# Nanobody mutations at the surface of a RelE/ParE family toxin

The target is a RelE/ParE family toxin from a type II toxin-antitoxin system of Alphaproteobacteria. Its binding site combines hydrophobic strands with polar and charged groups on nearby helices and loops.

Target sequence: MQVILSRTATKALRRMPRTDATALLAKLDHWAATGQGDVRPLTGETGLFRLRHGDWRAIFEQRGDVLVLLIAHRREVCR

Starting nanobody (VHH) sequence: QLQLVESGGGLVQPGGSLRLSCAASGFILGFRSEAWVRQPHGKGLEYIATIEALGSDAYYSDSVKGRFTISRDNAKNTLYLQMNSLKPEDTAMYYCARLLDYDERTIDYKGQGTQVTVSS

In silico complex, binder last:
């Protein structure tokens, strides 16, 4: 199981602090390898999950691989 | 059950305007890129406007840039296409589409479409 990033997620990683981006990617890789991490189903959206690192959230789906749709600050993911 | 339902098409004179709507049900718009695509009679699909997930950044084909505007209303779970300065060559079936997020050119779901006819 590999981590694949959307264009939107890639752009977000370039704008966020480097240490946060490195840590978030490491957590995504760990989840893909082991199924361990701070992961919750996304409320109101079947088949989507969020992985948390500090104030950052990665929204992803799993279709054999971990497909990261977007990465955002906690205030941007909430309604 | 996922659905996309387009509306707002019709017959319009050259130079006119139309606003297309696309109501989504069964999923929430904004977590994936969404697009308007069109298919002129007897031709293939043309991707004309795309709006990125989460934000409002948009991309347009050269054929519509400056004349068409894509937007998304999260409260109504609805995608829009404002079409101005319409030309006869804009005549087509118009579809809204949810794109597969890691491949921005692959349609995940597409509606049944709404016909736009621009004629004098």
């Amino acid at each position: 199981m590999q981590v694949i990033l959307s264009r939107t997620a890639t752009k977000a990683l370039r704008r966020m602090p480097r240490t946060d981006a490195t840590a978030l990617l490491a957590k995504l890789d760990h989840w893909a390898a082991t199924g361990q991490g701070d992961v919750r189903p996304l409320t109101g959206e079947t088949g989507l999950f969020r992985l948390r690192h500090g104030d950052w959230r990665a929204i992803f789906e799993q279709r054999g691989d971990v497909l990261v749709l977007l990465i955002a600050h906690r205030r941007e993911v909430c309604r | 059950q996922l659905q996309l339902v387009e509306s707002g098409g019709g017959l319009v004179q050259p130079g006119g305007s139309l606003r297309l709507s696309c109501a989504a049900s069964g999923f929430i718009l904004g977590f994936r890129s969404e697009a308007w695509v069109r298919q002129p009679h007897g031709k293939g699909l043309e991707y004309i406007a795309t709006i990125e997930a989460l934000g409002s950044d948009a991309y347009y084909s050269d054929s519509v840039k400056g004349r068409f505007t894509i937007s998304r209303d999260n409260a109504k779970n609805t995608l829009y296409l404002q079409m101005n300065s319409l030309k006869p060559e804009d005549t087509a079936m118009y579809y809204c589409a949810r794109l597969l997020d890691y491949d921005e050119r692959t349609i995940d779901y597409k509606g049944q479409g709404t016909q736009v006819t621009v004629s004098s």

The target's strands present Ile4, Ile59, Leu67, Leu69 and Leu70, along with acidic Glu61. A helix carries Arg7, Thr8 and Lys11, while loops supply Ser6, Leu42, Gly44, Glu45, Leu48, Arg63 and Asp65.

All mutations are in the binder, mostly in its complementarity-determining regions (CDRs), and numbering is sequential along each chain. Every structure, gain and loss described here is computed, not measured.

## CDR3 and the target strands

Trial 1 combines p.Tyr59Thr, beside CDR2, with p.Tyr102His and p.Asp108Glu in CDR3, and comes out behind the starting design in the prediction. Neither design can be placed reliably on the target, so contacts cannot explain the difference.

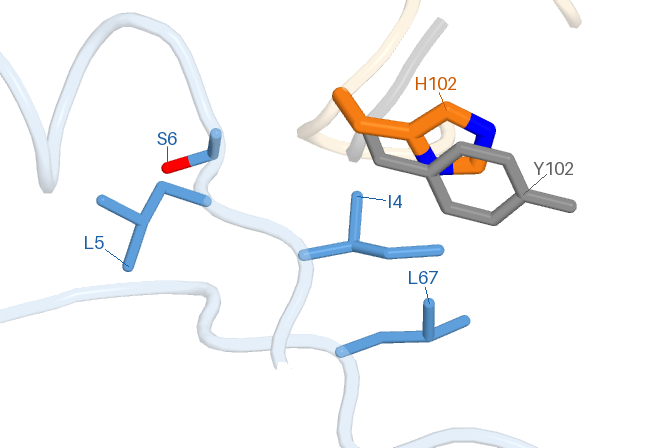
The p.Tyr102His site, with the old side chain in gray, the new one in orange and target Ile4, Leu5, Ser6 and Leu67 in blue. Only one of the repeated predictions is pictured each time, with dashes for its possible hydrogen bonds; the text follows the consensus of the predictions, so the two can differ.

Trial 2, p.Asp101Val in CDR3, is predicted to stabilize the complex greatly. The binder now adopts a defined position, with its Val101 against target Ser6, Leu67 and Leu69. A small hydrophobic side chain probably suits these leucines better than a carboxylate, which is costly to remove from water. The mutation is carried forward.

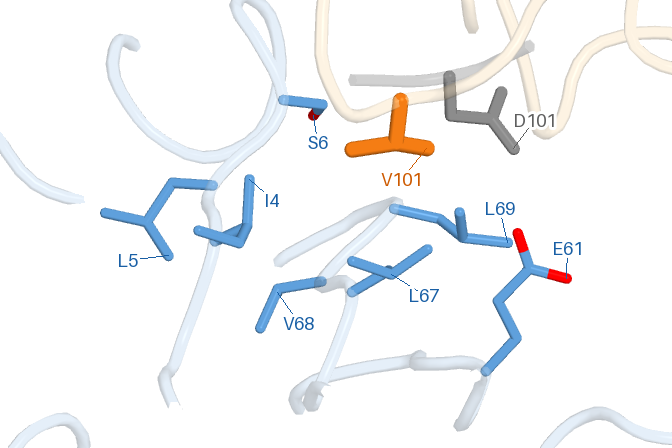
The p.Asp101Val site with target Ile4, Ser6, Glu61, Leu67 and Leu69.

## Around target Arg63 and the basic helix

In trial 3, p.Arg98Asp at the base of CDR3 sharply reduces predicted binding. Binder Arg98 lies near target Arg63, so reversing its charge might seem attractive, yet the modelled binding mode becomes uncertain. The contacts do not explain this; the arginine may support the shape of CDR3.

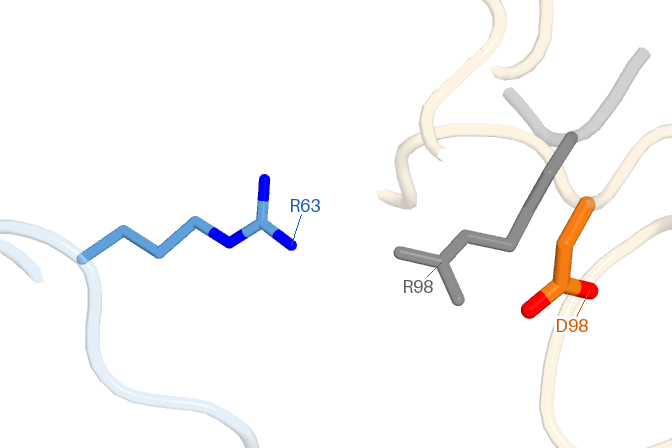
The p.Arg98Asp site with target Arg63.

Trial 4 places p.Glu52Gln in CDR2 and falls far behind the best design so far in the prediction. Binder Glu52 forms salt bridges with target Arg7 and Lys11, whereas the glutamine variant has no dependable placement. Since the two side chains are similar in size, the lost charge is the likely cause.

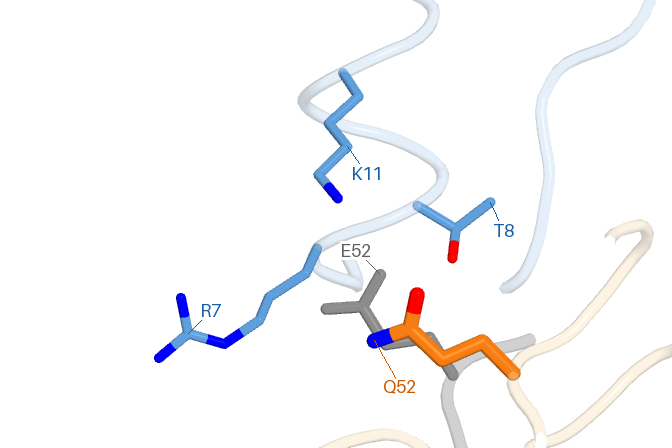
The p.Glu52Gln site with target Arg7, Thr8 and Lys11.

Trial 5, p.Arg98His, is predicted to destabilize the complex. Histidine removes the like-charge pairing with target Arg63 but makes no lasting target contact. The penalty is smaller than with aspartate, and again suggests a role for binder Arg98 beyond direct contact.

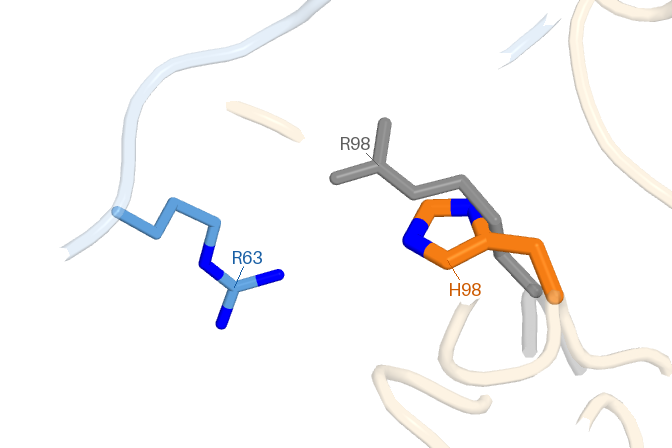
The p.Arg98His site with target Arg63.

Trial 6 joins p.Ile28Leu in CDR1 with p.Arg98Asn and p.Tyr102Phe, and predicted binding is greatly reduced. Beforehand, binder Ile28 touches target Glu45 and hydrogen-bonds to it through the backbone. Binder Tyr102 rests on target Ile4, Asp65 and Leu67, with hydrogen bonds to Asp65 and the Arg63 backbone. Afterwards, no reliable arrangement remains. Phenylalanine lacks tyrosine's hydrogen-bonding hydroxyl, but any of the three mutations could contribute.

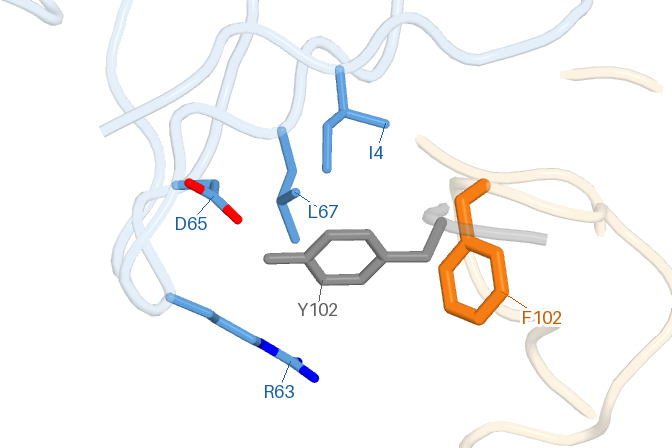
The p.Tyr102Phe site with target Ile4, Arg63, Asp65 and Leu67.

## Hydrophobic patches and the helix edge

Trial 7 brings together p.Phe31Tyr in CDR1, nearby p.Glu34Met and p.Tyr102Ile, and predicted binding improves. Binder Tyr31 keeps the contacts with target Leu42 and Leu70, trades Leu48 and Ile59 for Val77, and hydrogen-bonds to the Cys78 backbone. Binder position 34 has no persistent target contact in either form, and Ile102 retains only target Ile4.

Elsewhere, binder Phe27 and Ile28 gain contacts with target Glu45 and Gly44, respectively, and binder Arg32 forms a salt bridge with Glu45. Binder Val101 loses target Ser6, and binder Asp108 loses its salt bridge with Arg63. Closer engagement by CDR1 may outweigh these losses, although no single mutation can be credited. All three are carried forward.

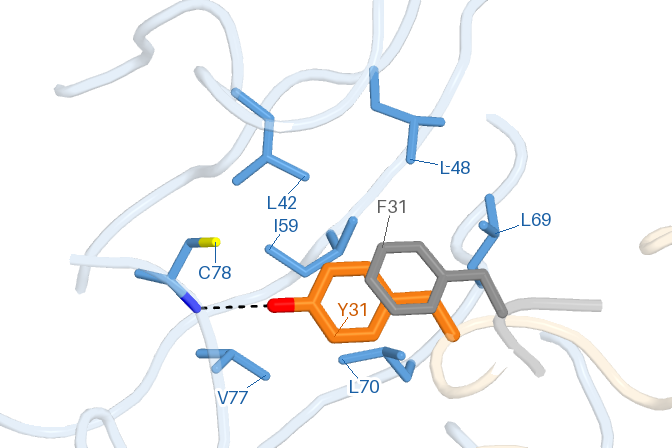
The p.Phe31Tyr site with target Leu42, Leu48, Ile59, Leu70, Val77 and Cys78.

With p.Glu104Asn in CDR3, trial 8 comes out behind in the prediction. Binder Glu104 lies against target Arg7 and hydrogen-bonds to its backbone and to Thr8, while asparagine only grazes Arg7. The shorter, neutral side chain probably lacks the reach and charge that suit this basic helix.

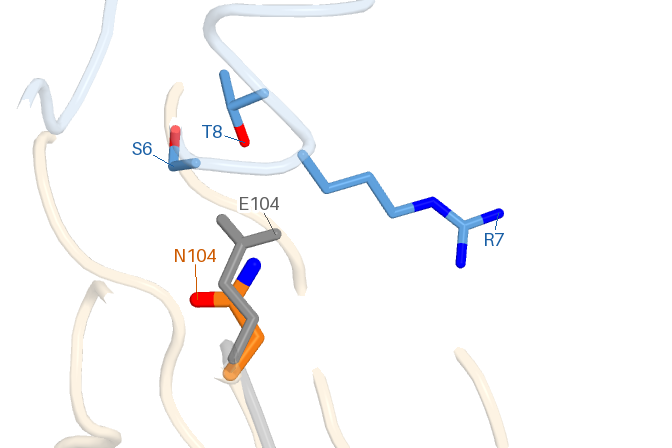
The p.Glu104Asn site with target Ser6, Arg7 and Thr8.

## CDR1 and the target Glu45 loop

Trial 9, p.Arg32Lys in CDR1, is predicted to destabilize the complex severely. Binder Arg32 pairs with target Glu45 and leans on Leu69; with lysine, the binder's position becomes uncertain. Positive charge alone appears insufficient, perhaps because arginine's flat guanidinium group offers more hydrogen bonds and a broader packing surface.

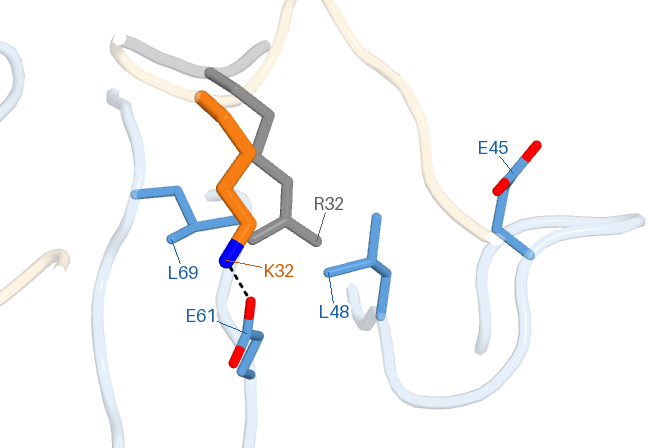
The p.Arg32Lys site with target Glu45, Leu48, Glu61 and Leu69.

In trial 10, p.Arg32Gly greatly reduces predicted binding. No well-defined complex emerges. Glycine leaves no side chain to meet target Glu45 or Leu69, and may also loosen CDR1.

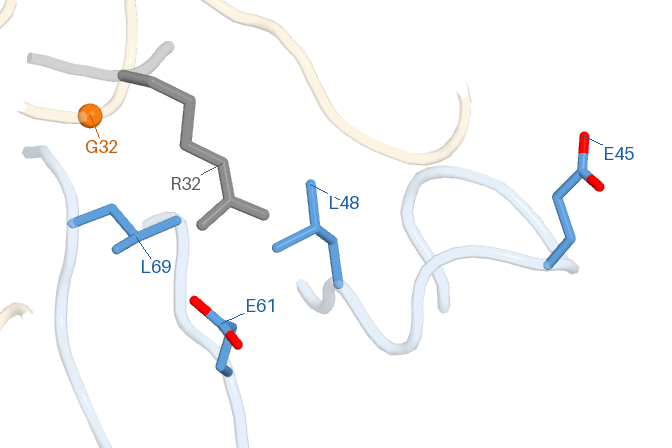
The p.Arg32Gly site with target Glu45, Leu48, Glu61 and Leu69.

Trial 11 combines p.Ile28Val, p.Glu52Gln and p.Tyr59Leu, and lands far behind in the prediction. Binder Val28 holds target Glu45 but loses Gly44. Binder Gln52 gives up the salt bridge with target Lys11, only brushing it and Thr8, and Leu59 loses tyrosine's faint contacts with the helix. Binder Val101 regains target Ser6. The lost charge at position 52 is a plausible contributor, given trial 4, but is not isolated here.

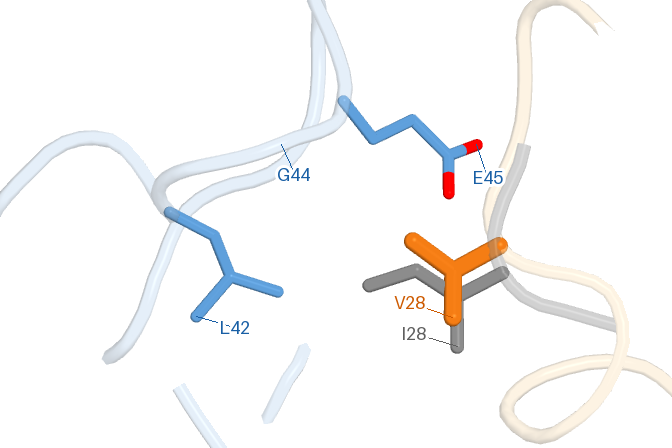
The p.Ile28Val site with target Leu42, Gly44 and Glu45.

## CDR3 and CDR1 at the target loops

Trial 12, p.Ile102Tyr, is predicted to stabilize the complex. Where isoleucine touches only target Ile4, the restored tyrosine also reaches Leu67 and hydrogen-bonds to Asp65 and the Arg63 backbone. A ring with a polar tip seems well matched to this boundary between strand and loop.

Binder Ala53 and Tyr59 gain hydrogen bonds to target Thr8 and Lys11, respectively, while binder Arg32 comes near target Arg63. Binder Tyr31 loses its Val77 packing and Cys78 bond, and binder Glu104 its bond to Thr8. Tyr102 is kept, and its advantage suggests that the gain in trial 7 comes from position 31, position 34 or both.

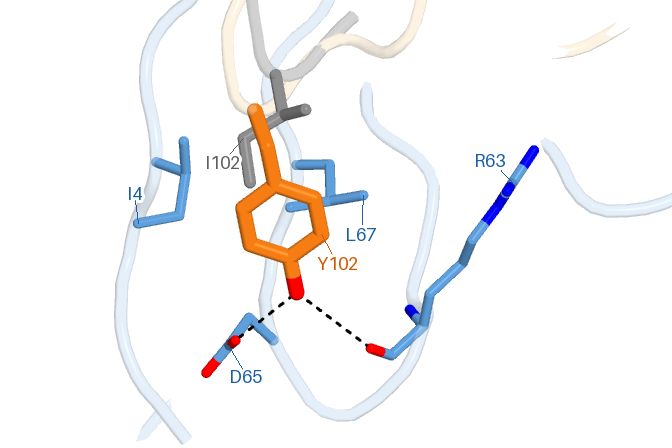
The p.Ile102Tyr site with target Ile4, Arg63, Asp65 and Leu67.

Trial 13 introduces p.Ile28Thr, p.Tyr102Ile and p.Arg105Gly, and predicted binding drops far below that of the best design so far. Binder Thr28 hydrogen-bonds to target Glu45 but no longer packs against that loop, and binder Phe27 and Arg32 lose Glu45 as Tyr31 picks it up. Binder Ile102 keeps target Ile4 and Leu67 without tyrosine's hydrogen bonds. Position 105 in CDR3 has no consistent target contact either way. Losses at both target loops may add up.

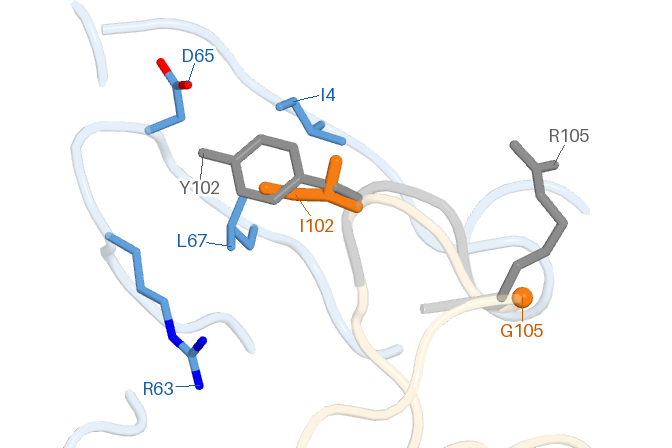
The p.Tyr102Ile and p.Arg105Gly sites with target Ile4, Arg63, Asp65 and Leu67.

In trial 14, p.Ile28His reduces predicted binding. Histidine still touches target Glu45, but the backbone hydrogen bond and the Gly44 contact disappear. Binder Phe27 and Arg32 also lose Glu45, and binder Tyr31 loses target Ile59, suggesting that isoleucine helps seat CDR1 as a whole.

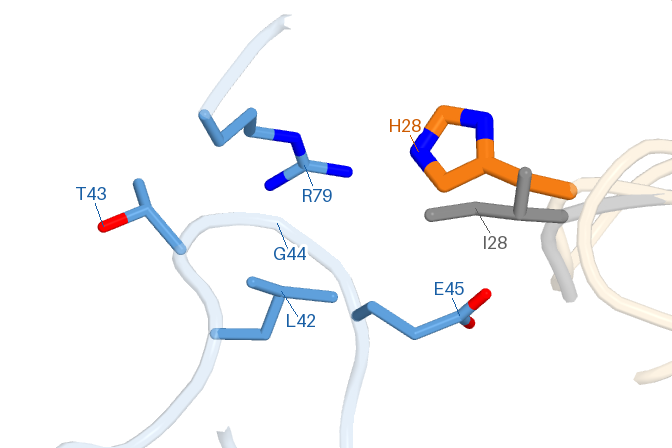
The p.Ile28His site with target Leu42, Thr43, Gly44, Glu45 and Arg79.

Trial 15, p.Arg32Thr, comes out far behind in the prediction. Threonine preserves contact with target Leu69 but loses arginine's salt bridges with Glu45 and Glu61. Binder Phe27, Tyr31 and Tyr59 each lose a contact too. Together with the lysine and glycine variants, this points to a need for both arginine's charge and its shape.

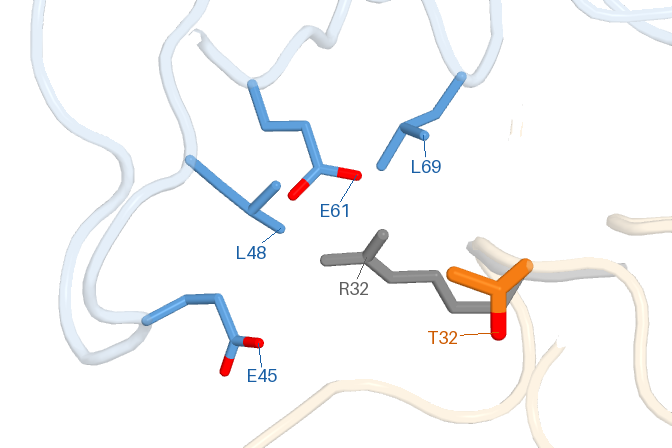
The p.Arg32Thr site with target Glu45, Leu48, Glu61 and Leu69.

Trial 16, p.Asp103Ile in CDR3, is predicted to destabilize the complex strongly. Binder Asp103 only skims target Arg7, and isoleucine has no regular target partner, so direct contacts do not explain so large an effect. Binder Tyr31, Ala53 and Glu104 lose contacts with target Ile59, Thr8 and Ser6, respectively, which may reflect a reshaped CDR3 shifting the binder.

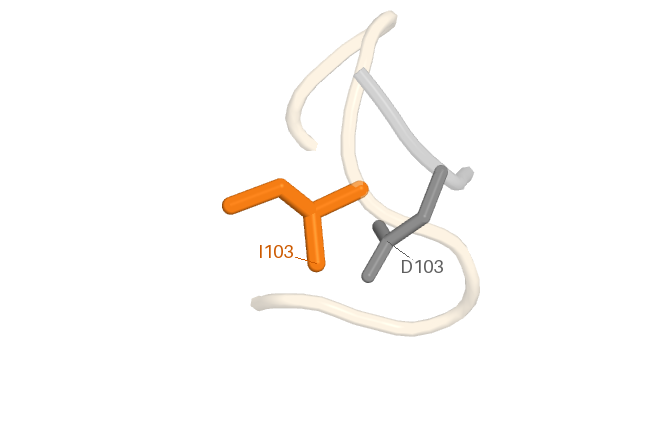
The p.Asp103Ile site, with no target residue near enough to be drawn.

## The whole interface

The best design overall comes from trial 12 and is far ahead of the start in the prediction. It carries p.Phe31Tyr, p.Glu34Met and p.Asp101Val.

Final sequence: QLQLVESGGGLVQPGGSLRLSCAASGFILGYRSMAWVRQPHGKGLEYIATIEALGSDAYYSDSVKGRFTISRDNAKNTLYLQMNSLKPEDTAMYYCARLLVYDERTIDYKGQGTQVTVSS

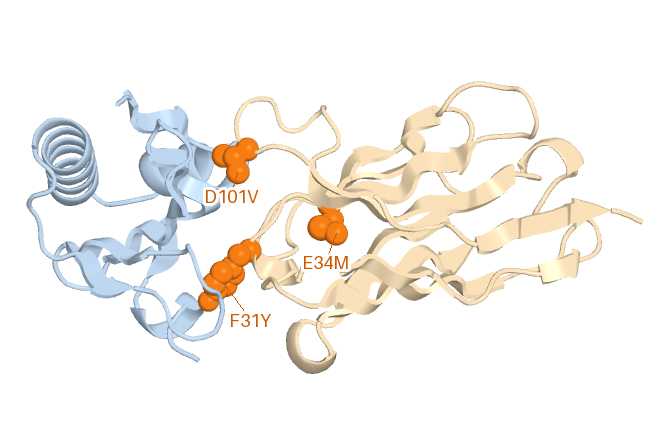
The final complex, with the target in pale blue, the binder in pale orange and side chains that differ from the start as orange spheres.

The predictions favor a binder that covers the target's hydrophobic strands and matches the charges around them. In CDR3, this means a small hydrophobic valine at 101 against target Leu67 and Leu69, and tyrosine at 102 for both packing and hydrogen bonding. In CDR1, they favor isoleucine at 28 against target Gly44 and Glu45, and arginine at 32 to bridge Glu45 and Glu61. Binder Tyr31 covers target Leu42, Ile59 and Leu70, although its benefit is not separated from that of Met34. Glutamates at binder positions 52 and 104 complement the helix bearing target Arg7 and Lys11.

The predictions disfavor a carboxylate at 101, neutral amides at 52 or 104, and even the conservative lysine at 32. They also favor keeping binder Arg98 and Asp103, whose tested replacements reduce predicted binding even though their direct contacts look unfavorable or marginal.